Design review of a minibinder against a Longimicrobium PIN domain nuclease

The starting design is a helical minibinder of 91 residues, modelled with its third and fourth helices against the PIN domain nuclease of a Longimicrobium toxin-antitoxin system.

Target sequence: MNRVLLDTHTFLWLTLEDGRLSSAARAMIDAEDTRALVSIVSLWEIGIKSGIGKLDLPDDFDSFVAAELRKRAIAILDLELAHVYRVHALPLHHRDPFDRMLVAQSLAEGIPVVGRDRELDAYGVDRRW

Starting design: DKKADKKLEKRMERIQKLIKKDSSFLDEIVDEFQKLLKPSDKPFFEYVKKSGDPLVILAFIYLTLSGYKDDPKMFDALLDIVDKVLDKYEK

Modelled complex:
Amino acid sequence: MNRVLLDTHTFLWLTLEDGRLSSAARAMIDAEDTRALVSIVSLWEIGIKSGIGKLDLPDDFDSFVAAELRKRAIAILDLELAHVYRVHALPLHHRDPFDRMLVAQSLAEGIPVVGRDRELDAYGVDRRW
Amino acid sequence: DKKADKKLEKRMERIQKLIKKDSSFLDEIVDEFQKLLKPSDKPFFEYVKKSGDPLVILAFIYLTLSGYKDDPKMFDALLDIVDKVLDKYEK
Repeated sequence: MNRVLLDTHTFLWLTLEDGRLSSAARAMIDAEDTRALVSIVSLWEIGIKSGIGKLDLPDDFDSFVAAELRKRAIAILDLELAHVYRVHALPLHHRDPFDRMLVAQSLAEGIPVVGRDRELDAYGVDRRW
Repeated sequence: DKKADKKLEKRMERIQKLIKKDSSFLDEIVDEFQKLLKPSDKPFFEYVKKSGDPLVILAFIYLTLSGYKDDPKMFDALLDIVDKVLDKYEK
């Protein structure tokens, strides 16, 4: 079973059925031998942005996330101590702390990231799009 | 936003110094955040506390503060909580 970590935008575009999700990314996420993961960090970011009015969801946050995770069999990647140690070691290429933690999780777990943001490449993450 | 970043960094420095002696104050910060934020956020805070690891809890505190930088009223309220808890434990 191949695991892939969805970055926050990829998770949103997948679950909101947004056309910005590339056909290659969709094929990877849908592959039979693949398990898609979303980080608890991405879910926390989405929850905050929805709550302050910076992100519109089709339902309340809890209902939306529960339904989409079940519908698509997406698992949650927990935040672990090893991820926290790794984020401290990252160079300062990118200032978004949510994205930095996703990169740290990807590198620590050896899991590729499905994401469009090429700036993540500077960290040496296996980014696919 | 540089002003908000400096405010956040100042509190993070105080937290990092205090964690070396006693990390129990982190749970208190999380509890006070939970009281101020929506009840729907409660499962995330319980998840964080169950980790049992002070550095994981600290990471969530940092991410929460970072996420609220675009809501200055809430951001300042959360920083005031951090200040009040730290003042209590630094004595």

The binder's Asp41, Phe44, Phe45, Phe60 and Thr64 gather around the target's Trp44. To one side, binder Tyr47, Asp53, Leu55 and Val56 meet the target stretch from Asp78 to Tyr85. Elsewhere, binder Tyr62 and Leu63 rest on target Pro97, and binder Tyr68 and Asp71 reach target Ile52. All structures and effects described here come from computation, and none has been confirmed by experiment.

Trial 1. Phe44Ser/Phe60Tyr edits the binder's Phe44, which lies against target Ile40, Leu43, Trp44 and Phe61, and its Phe60, which touches target Ile40, Trp44 and Leu79. When it comes to this pair, predicted binding gets much worse. No reliable bound arrangement emerges. Removing one ring and adding a hydroxyl to the other probably suits this hydrophobic patch poorly, though either edit could be responsible.

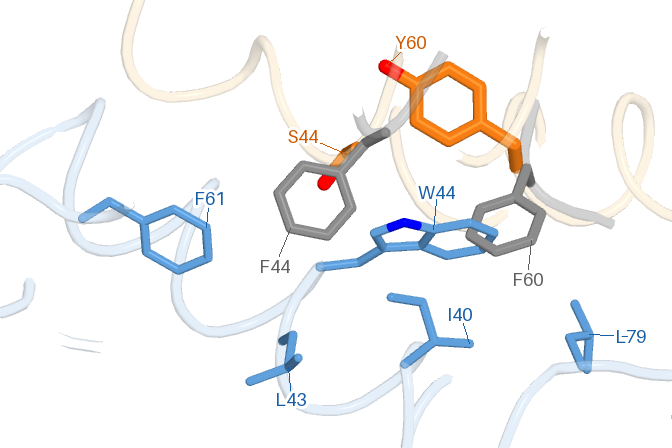
Phe44Ser/Phe60Tyr near target Ile40, Leu43, Trp44, Phe61 and Leu79, with old side chains gray, new ones orange and target residues blue. Dashes in these pictures mark polar contacts in a single prediction; the description keeps to bonds found in a majority of the models.

Trial 2. Phe44Ala/Leu55Ile changes the same binder phenylalanine along with Leu55, which rests on target Leu81 and Tyr85. The change hurts predicted binding. Ile55 keeps both partners and adds target Val84, but Ala44 reaches only Trp44, and binder Tyr47 loses target Ile40. The missing ring is the likelier cause.

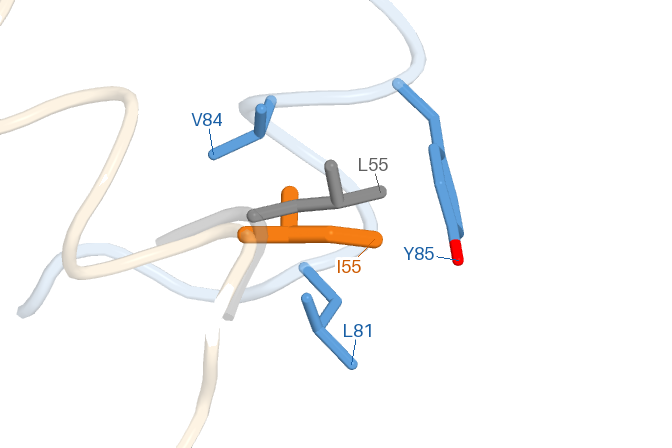
Leu55Ile beside target Leu81, Val84 and Tyr85.

Trial 3. Asp5Glu/Tyr62Met combines a binder position in the first helix, away from steady contact, with the tyrosine on target Pro97. The outcome is a loss of modelled binding. Neither new residue holds a contact with the target. Aromatic rings stack well on proline, and a flexible methionine may be a poor substitute.

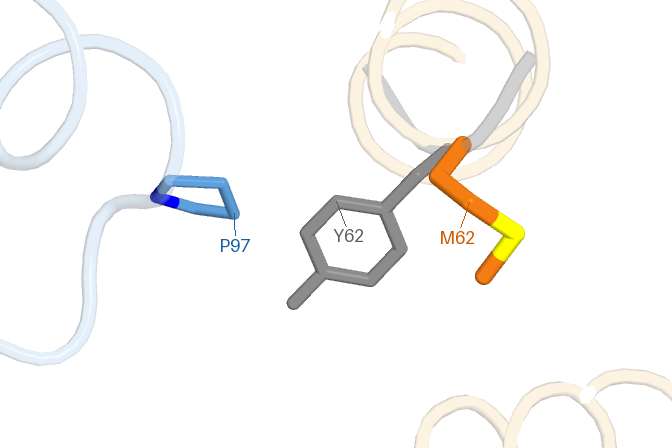
Tyr62Met beside target Pro97.

Trial 4. Leu63Tyr/Thr64Val edits neighbors in the binder's fourth helix. Leu63 sits against target Val41, Pro97 and Phe98, while Thr64 touches and hydrogen bonds to target Trp44. Here, predicted binding gets much worse, and the binder has no dependable placement. Tyrosine may crowd the leucine's site, and valine cannot make the threonine's hydrogen bond, but the two effects cannot be separated.

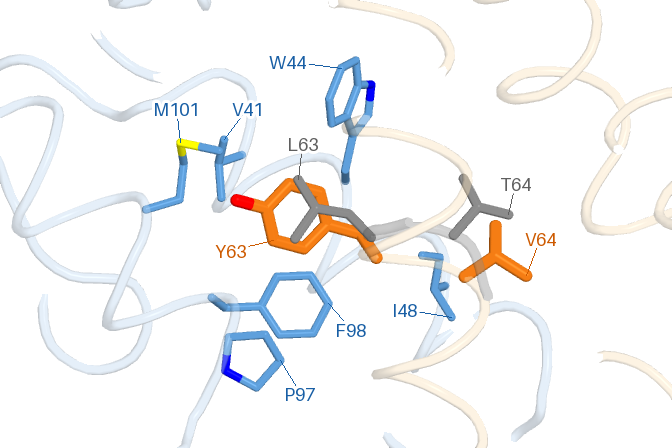
Leu63Tyr/Thr64Val among target Val41, Trp44, Ile48, Pro97, Phe98 and Met101.

Trial 5. Glu9Asp/Leu55Met shortens a binder side chain with no steady target contact and replaces the leucine on target Leu81 and Tyr85. The change helps predicted binding, and this design becomes the current lead. Asp9 remains off the interface, and Met55 keeps only Leu81. The contacts do not explain the gain, and neither edit can be credited alone.

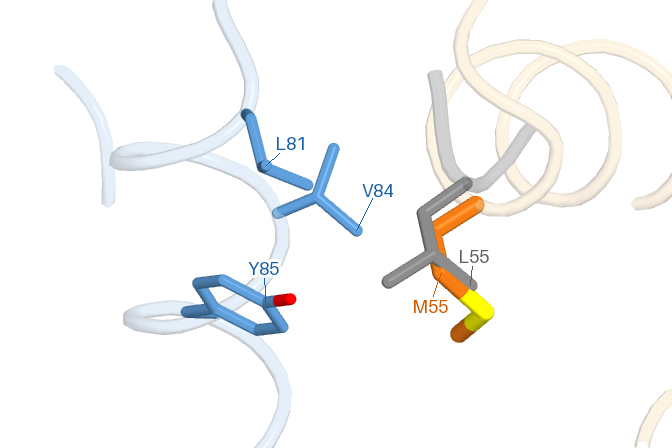
Leu55Met beside target Leu81, Val84 and Tyr85.

Trial 6. Phe45Gly/Tyr62His replaces the binder rings that touch target Trp44 and Pro97, respectively. The outcome is a large loss of computed binding. His62 still meets Pro97, but Gly45 makes no lasting contact. Other contacts shift: binder Asp9 forms a salt bridge with target Arg95, while binder Phe44 leaves target Leu43. Glycine may loosen the helix as well as uncover the tryptophan, and the smaller histidine ring may add to the cost.

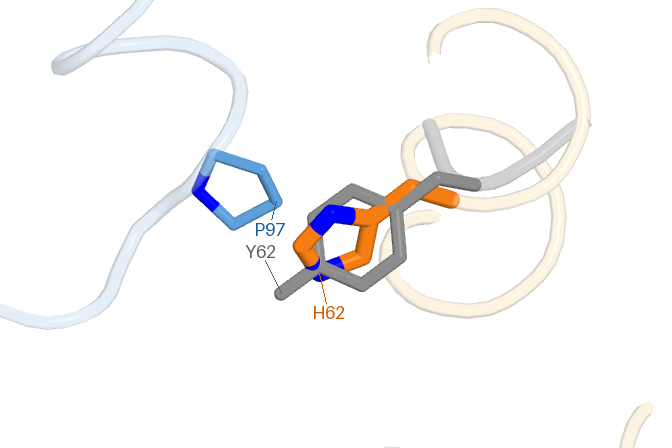
Tyr62His beside target Pro97.

Trial 7. Tyr47Glu/Val56Tyr edits binder Tyr47, which touches target Ile40 and Asp78 and hydrogen bonds to the Leu79 backbone, and binder Val56, which now rests on target Leu81. With these edits, predicted binding gets much worse. The modelled complex is too uncertain to read contacts from. Glutamate could be repelled by Asp78, and tyrosine may be too bulky for the valine's place.

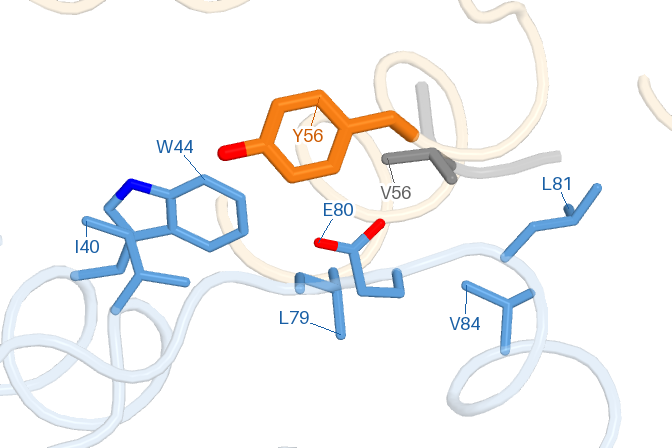
Val56Tyr with target Ile40, Trp44, Leu79, Glu80, Leu81 and Val84.

Trial 8. Tyr62Thr alone replaces the binder's ring on target Pro97. The change badly hurts predicted binding. Thr62 still touches the proline, so contact by itself is not enough. Taken with the methionine and histidine variants, this suggests that the site needs the broad face of a tyrosine, although threonine's poor fit to helices may also contribute.

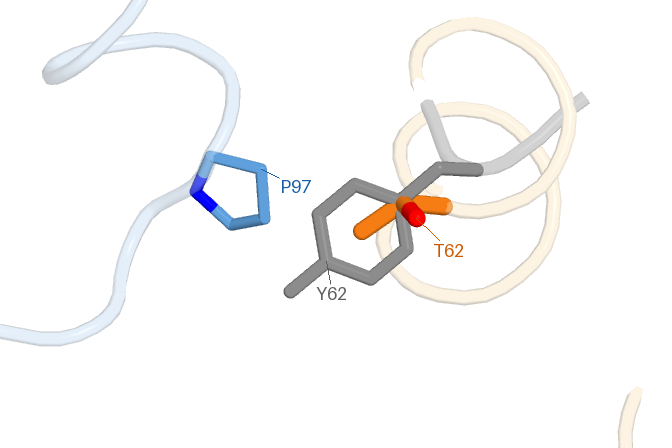
Tyr62Thr beside target Pro97.

Trial 9. Phe44Met alone changes the binder residue lying against target Ile40, Leu43, Trp44 and Phe61. The outcome is a loss of expected binding. Met44 retains Ile40 and Trp44 but misses Leu43 and Phe61. As with serine and alanine, the likely shortfall is that nothing fills the patch as the phenyl ring does, even when the replacement is hydrophobic.

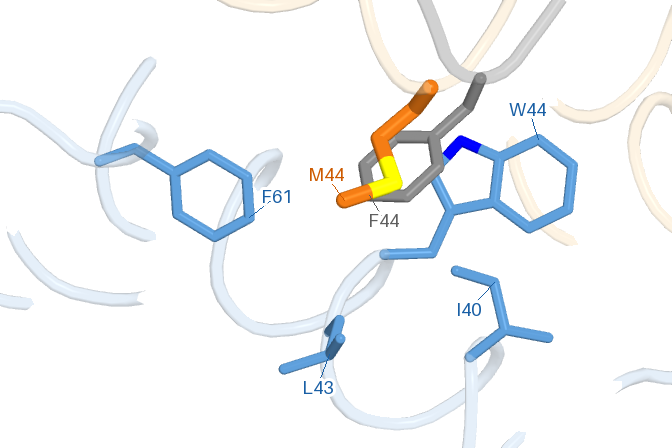
Phe44Met among target Ile40, Leu43, Trp44 and Phe61.

Trial 10. Val56Ile/Phe60Ala edits the binder valine on target Leu81 and the phenylalanine that, in the current lead, touches target Trp44 and Leu79. For this pair, modelled binding gets much worse. Ile56 keeps Leu81 and adds Glu80, but Ala60 has no steady partner, and binder Phe44 loses target Leu43 and Phe61. A gap left by the ring at 60 could unsettle the nearby packing, though the larger isoleucine may share the blame.

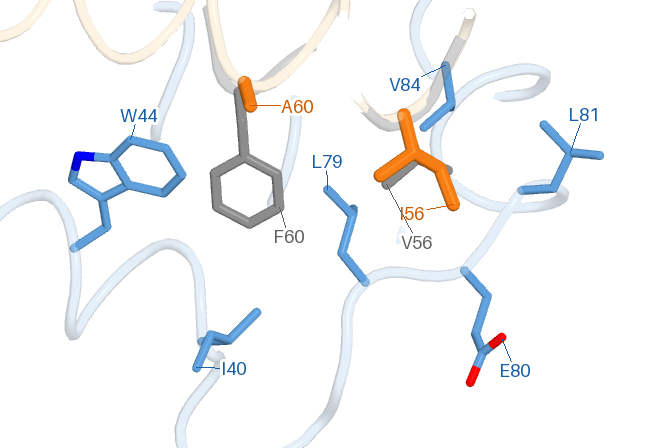
Val56Ile/Phe60Ala with target Ile40, Trp44, Leu79, Glu80, Leu81 and Val84.

Trial 11. Tyr47His alone changes the binder residue that touches target Ile40 and Asp78 and hydrogen bonds to the Leu79 backbone. The change helps predicted binding, and the design becomes the current lead. His47 keeps Ile40 and Asp78 but gives up the backbone bond. The contacts offer no clear reason for the gain; perhaps a smaller polar ring sits more easily beside the acidic Asp78.

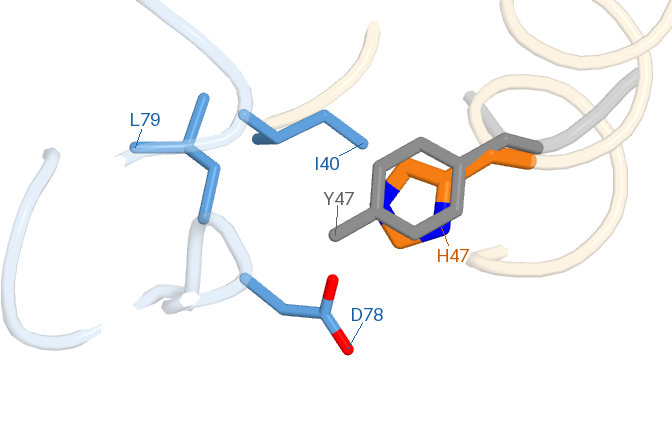
Tyr47His beside target Ile40, Asp78 and Leu79.

Trial 12. Met55Ala/Ala77Lys edits binder Met55, which now only grazes target Leu81 and Val84, and Ala77, which has no steady contact from the fifth helix. The outcome is a loss of predicted binding. Ala55 grazes the same residues and Lys77 stays off the interface, so the contacts leave the result unexplained.

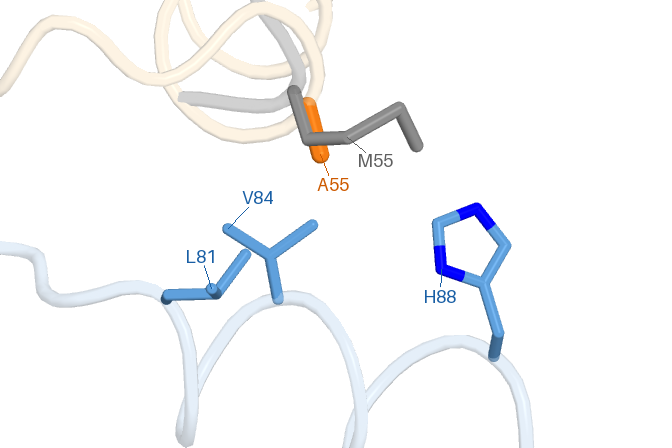
Met55Ala near target Leu81, Val84 and His88.

Trial 13. Phe60Tyr/Asp71Ala changes binder Phe60, which holds no steady target contact in the current lead, and Asp71, a loop residue touching target Ile52. This time, computed binding gets much worse, with no trustworthy placement of the binder. Both designs containing Tyr60 behave this way, which suggests that a hydroxyl is unwelcome there, but each also carries another edit.

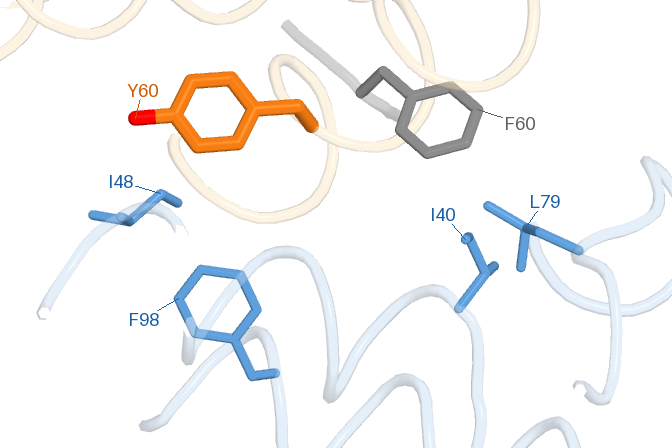
Phe60Tyr with target Ile40, Ile48, Leu79 and Phe98.

Trial 14. Ser51Lys/Met55Glu edits binder Ser51, which has no steady contact from the third helix, and the methionine that brushes target Leu81 and Val84. The change helps predicted binding, making this design the current lead. Lys51 forms salt bridges with target Asp78 and Glu80 and hydrogen bonds to the Leu79 backbone, while Glu55 lies against Leu81. Binder His47 now hydrogen bonds to Asp78, and binder Phe60 touches target Ile40. A long, positive side chain reaching this acidic loop is the likeliest reason, although the lysine is not tested alone.

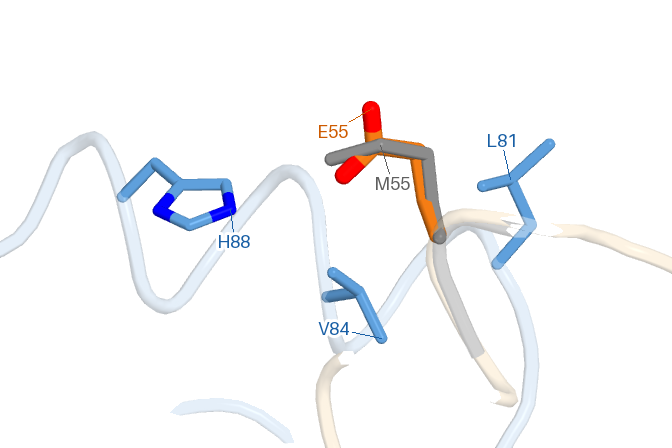
Met55Glu near target Leu81, Val84 and His88.

Trial 15. Asp53Met alone replaces the binder loop residue that touches target Leu81. The outcome is a loss of modelled binding. Met53 still meets Leu81, but binder Phe60 loses target Ile40. A hydrophobic partner for leucine is evidently not enough. Aspartate often caps the start of a helix, so it may help position the binder's fourth helix.

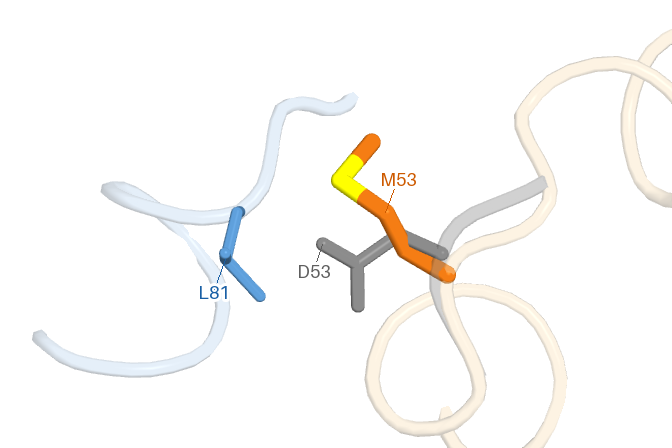
Asp53Met beside target Leu81.

Trial 16. Ser40Met/Phe45Ile changes binder Ser40, which skims target Asp62, and Phe45, which rests on target Trp44. With this pair, predicted binding gets worse. Met40 reaches target Phe61, but Ile45 makes no steady contact, and binder Phe60 again loses target Ile40. The new contact probably does not repay the loss of a ring against the tryptophan.

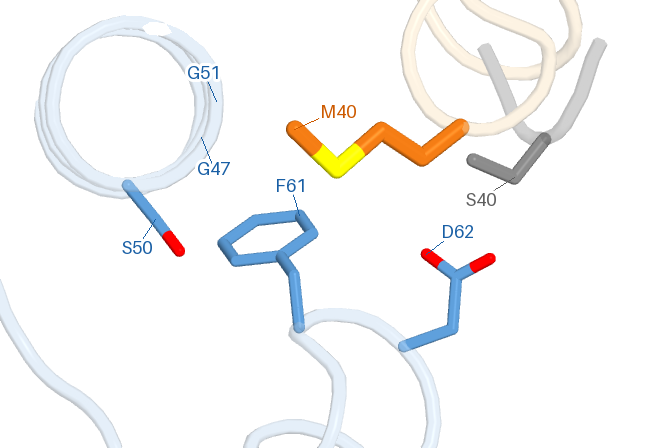
Ser40Met with target Gly47, Ser50, Gly51, Phe61 and Asp62.

Trial 17. Phe45Tyr/Glu55Asn edits the binder residues on target Trp44 and Leu81, respectively. The change badly hurts predicted binding. Tyr45 does not hold Trp44, and Asn55 only brushes Leu81, Val84 and Tyr85. Binder Val56 leaves Leu81, while binder Phe60 trades target Ile40 and Leu79 for Trp44. The added hydroxyl or the shorter side chain at 55 may shift how the helices sit.

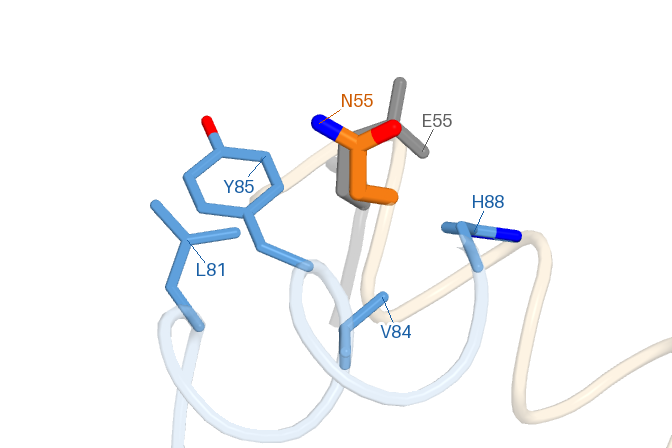
Glu55Asn near target Leu81, Val84, Tyr85 and His88.

The best design is the one from trial 14, which differs from the start by Glu9Asp/Tyr47His/Ser51Lys/Leu55Glu. It is predicted to bind far better than the starting design, and its interface is modelled with confidence.

Final design: DKKADKKLDKRMERIQKLIKKDSSFLDEIVDEFQKLLKPSDKPFFEHVKKKGDPEVILAFIYLTLSGYKDDPKMFDALLDIVDKVLDKYEK

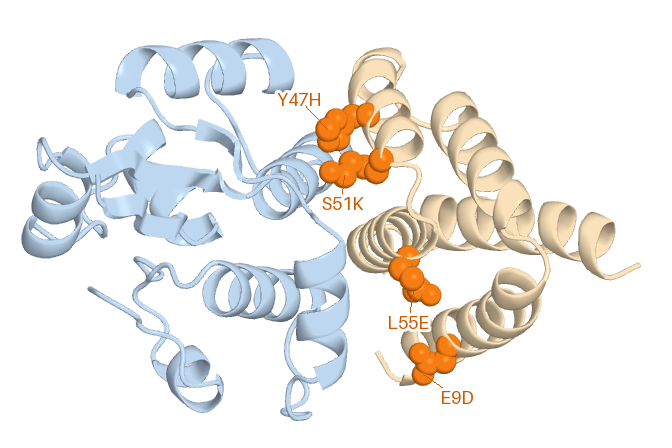
The whole final complex, with the target pale blue, the binder pale orange and the side chains that differ from the start shown as orange spheres.

The predictions favor a binder that covers the target's hydrophobic surface with rings: phenylalanines at binder positions 44, 45 and 60 around target Ile40, Trp44 and Leu79, and tyrosine at 62 on target Pro97. Single edits support Phe44 and Tyr62, while the case for Phe45 and Phe60 rests on paired edits. Paired edits also argue for keeping binder Val56 on target Leu79 and Leu81, Leu63 on target Val41, Pro97 and Phe98, and Thr64 as a hydrogen bond partner for target Trp44.

At the target's acidic loop, Asp78 to Glu80, the predictions favor polar and positive partners, with histidine at binder position 47 and lysine at 51. Beside target Leu81, they prefer aspartate to methionine at binder position 53, and the longer methionine and glutamate at 55 appear in improved designs, though always with another edit. The changes to avoid are shrinking the interface rings at 44, 45, 60 and 62 and, less certainly, adding hydroxyls at 45 or 60, bulk at 56 or 63, or a negative charge at 47.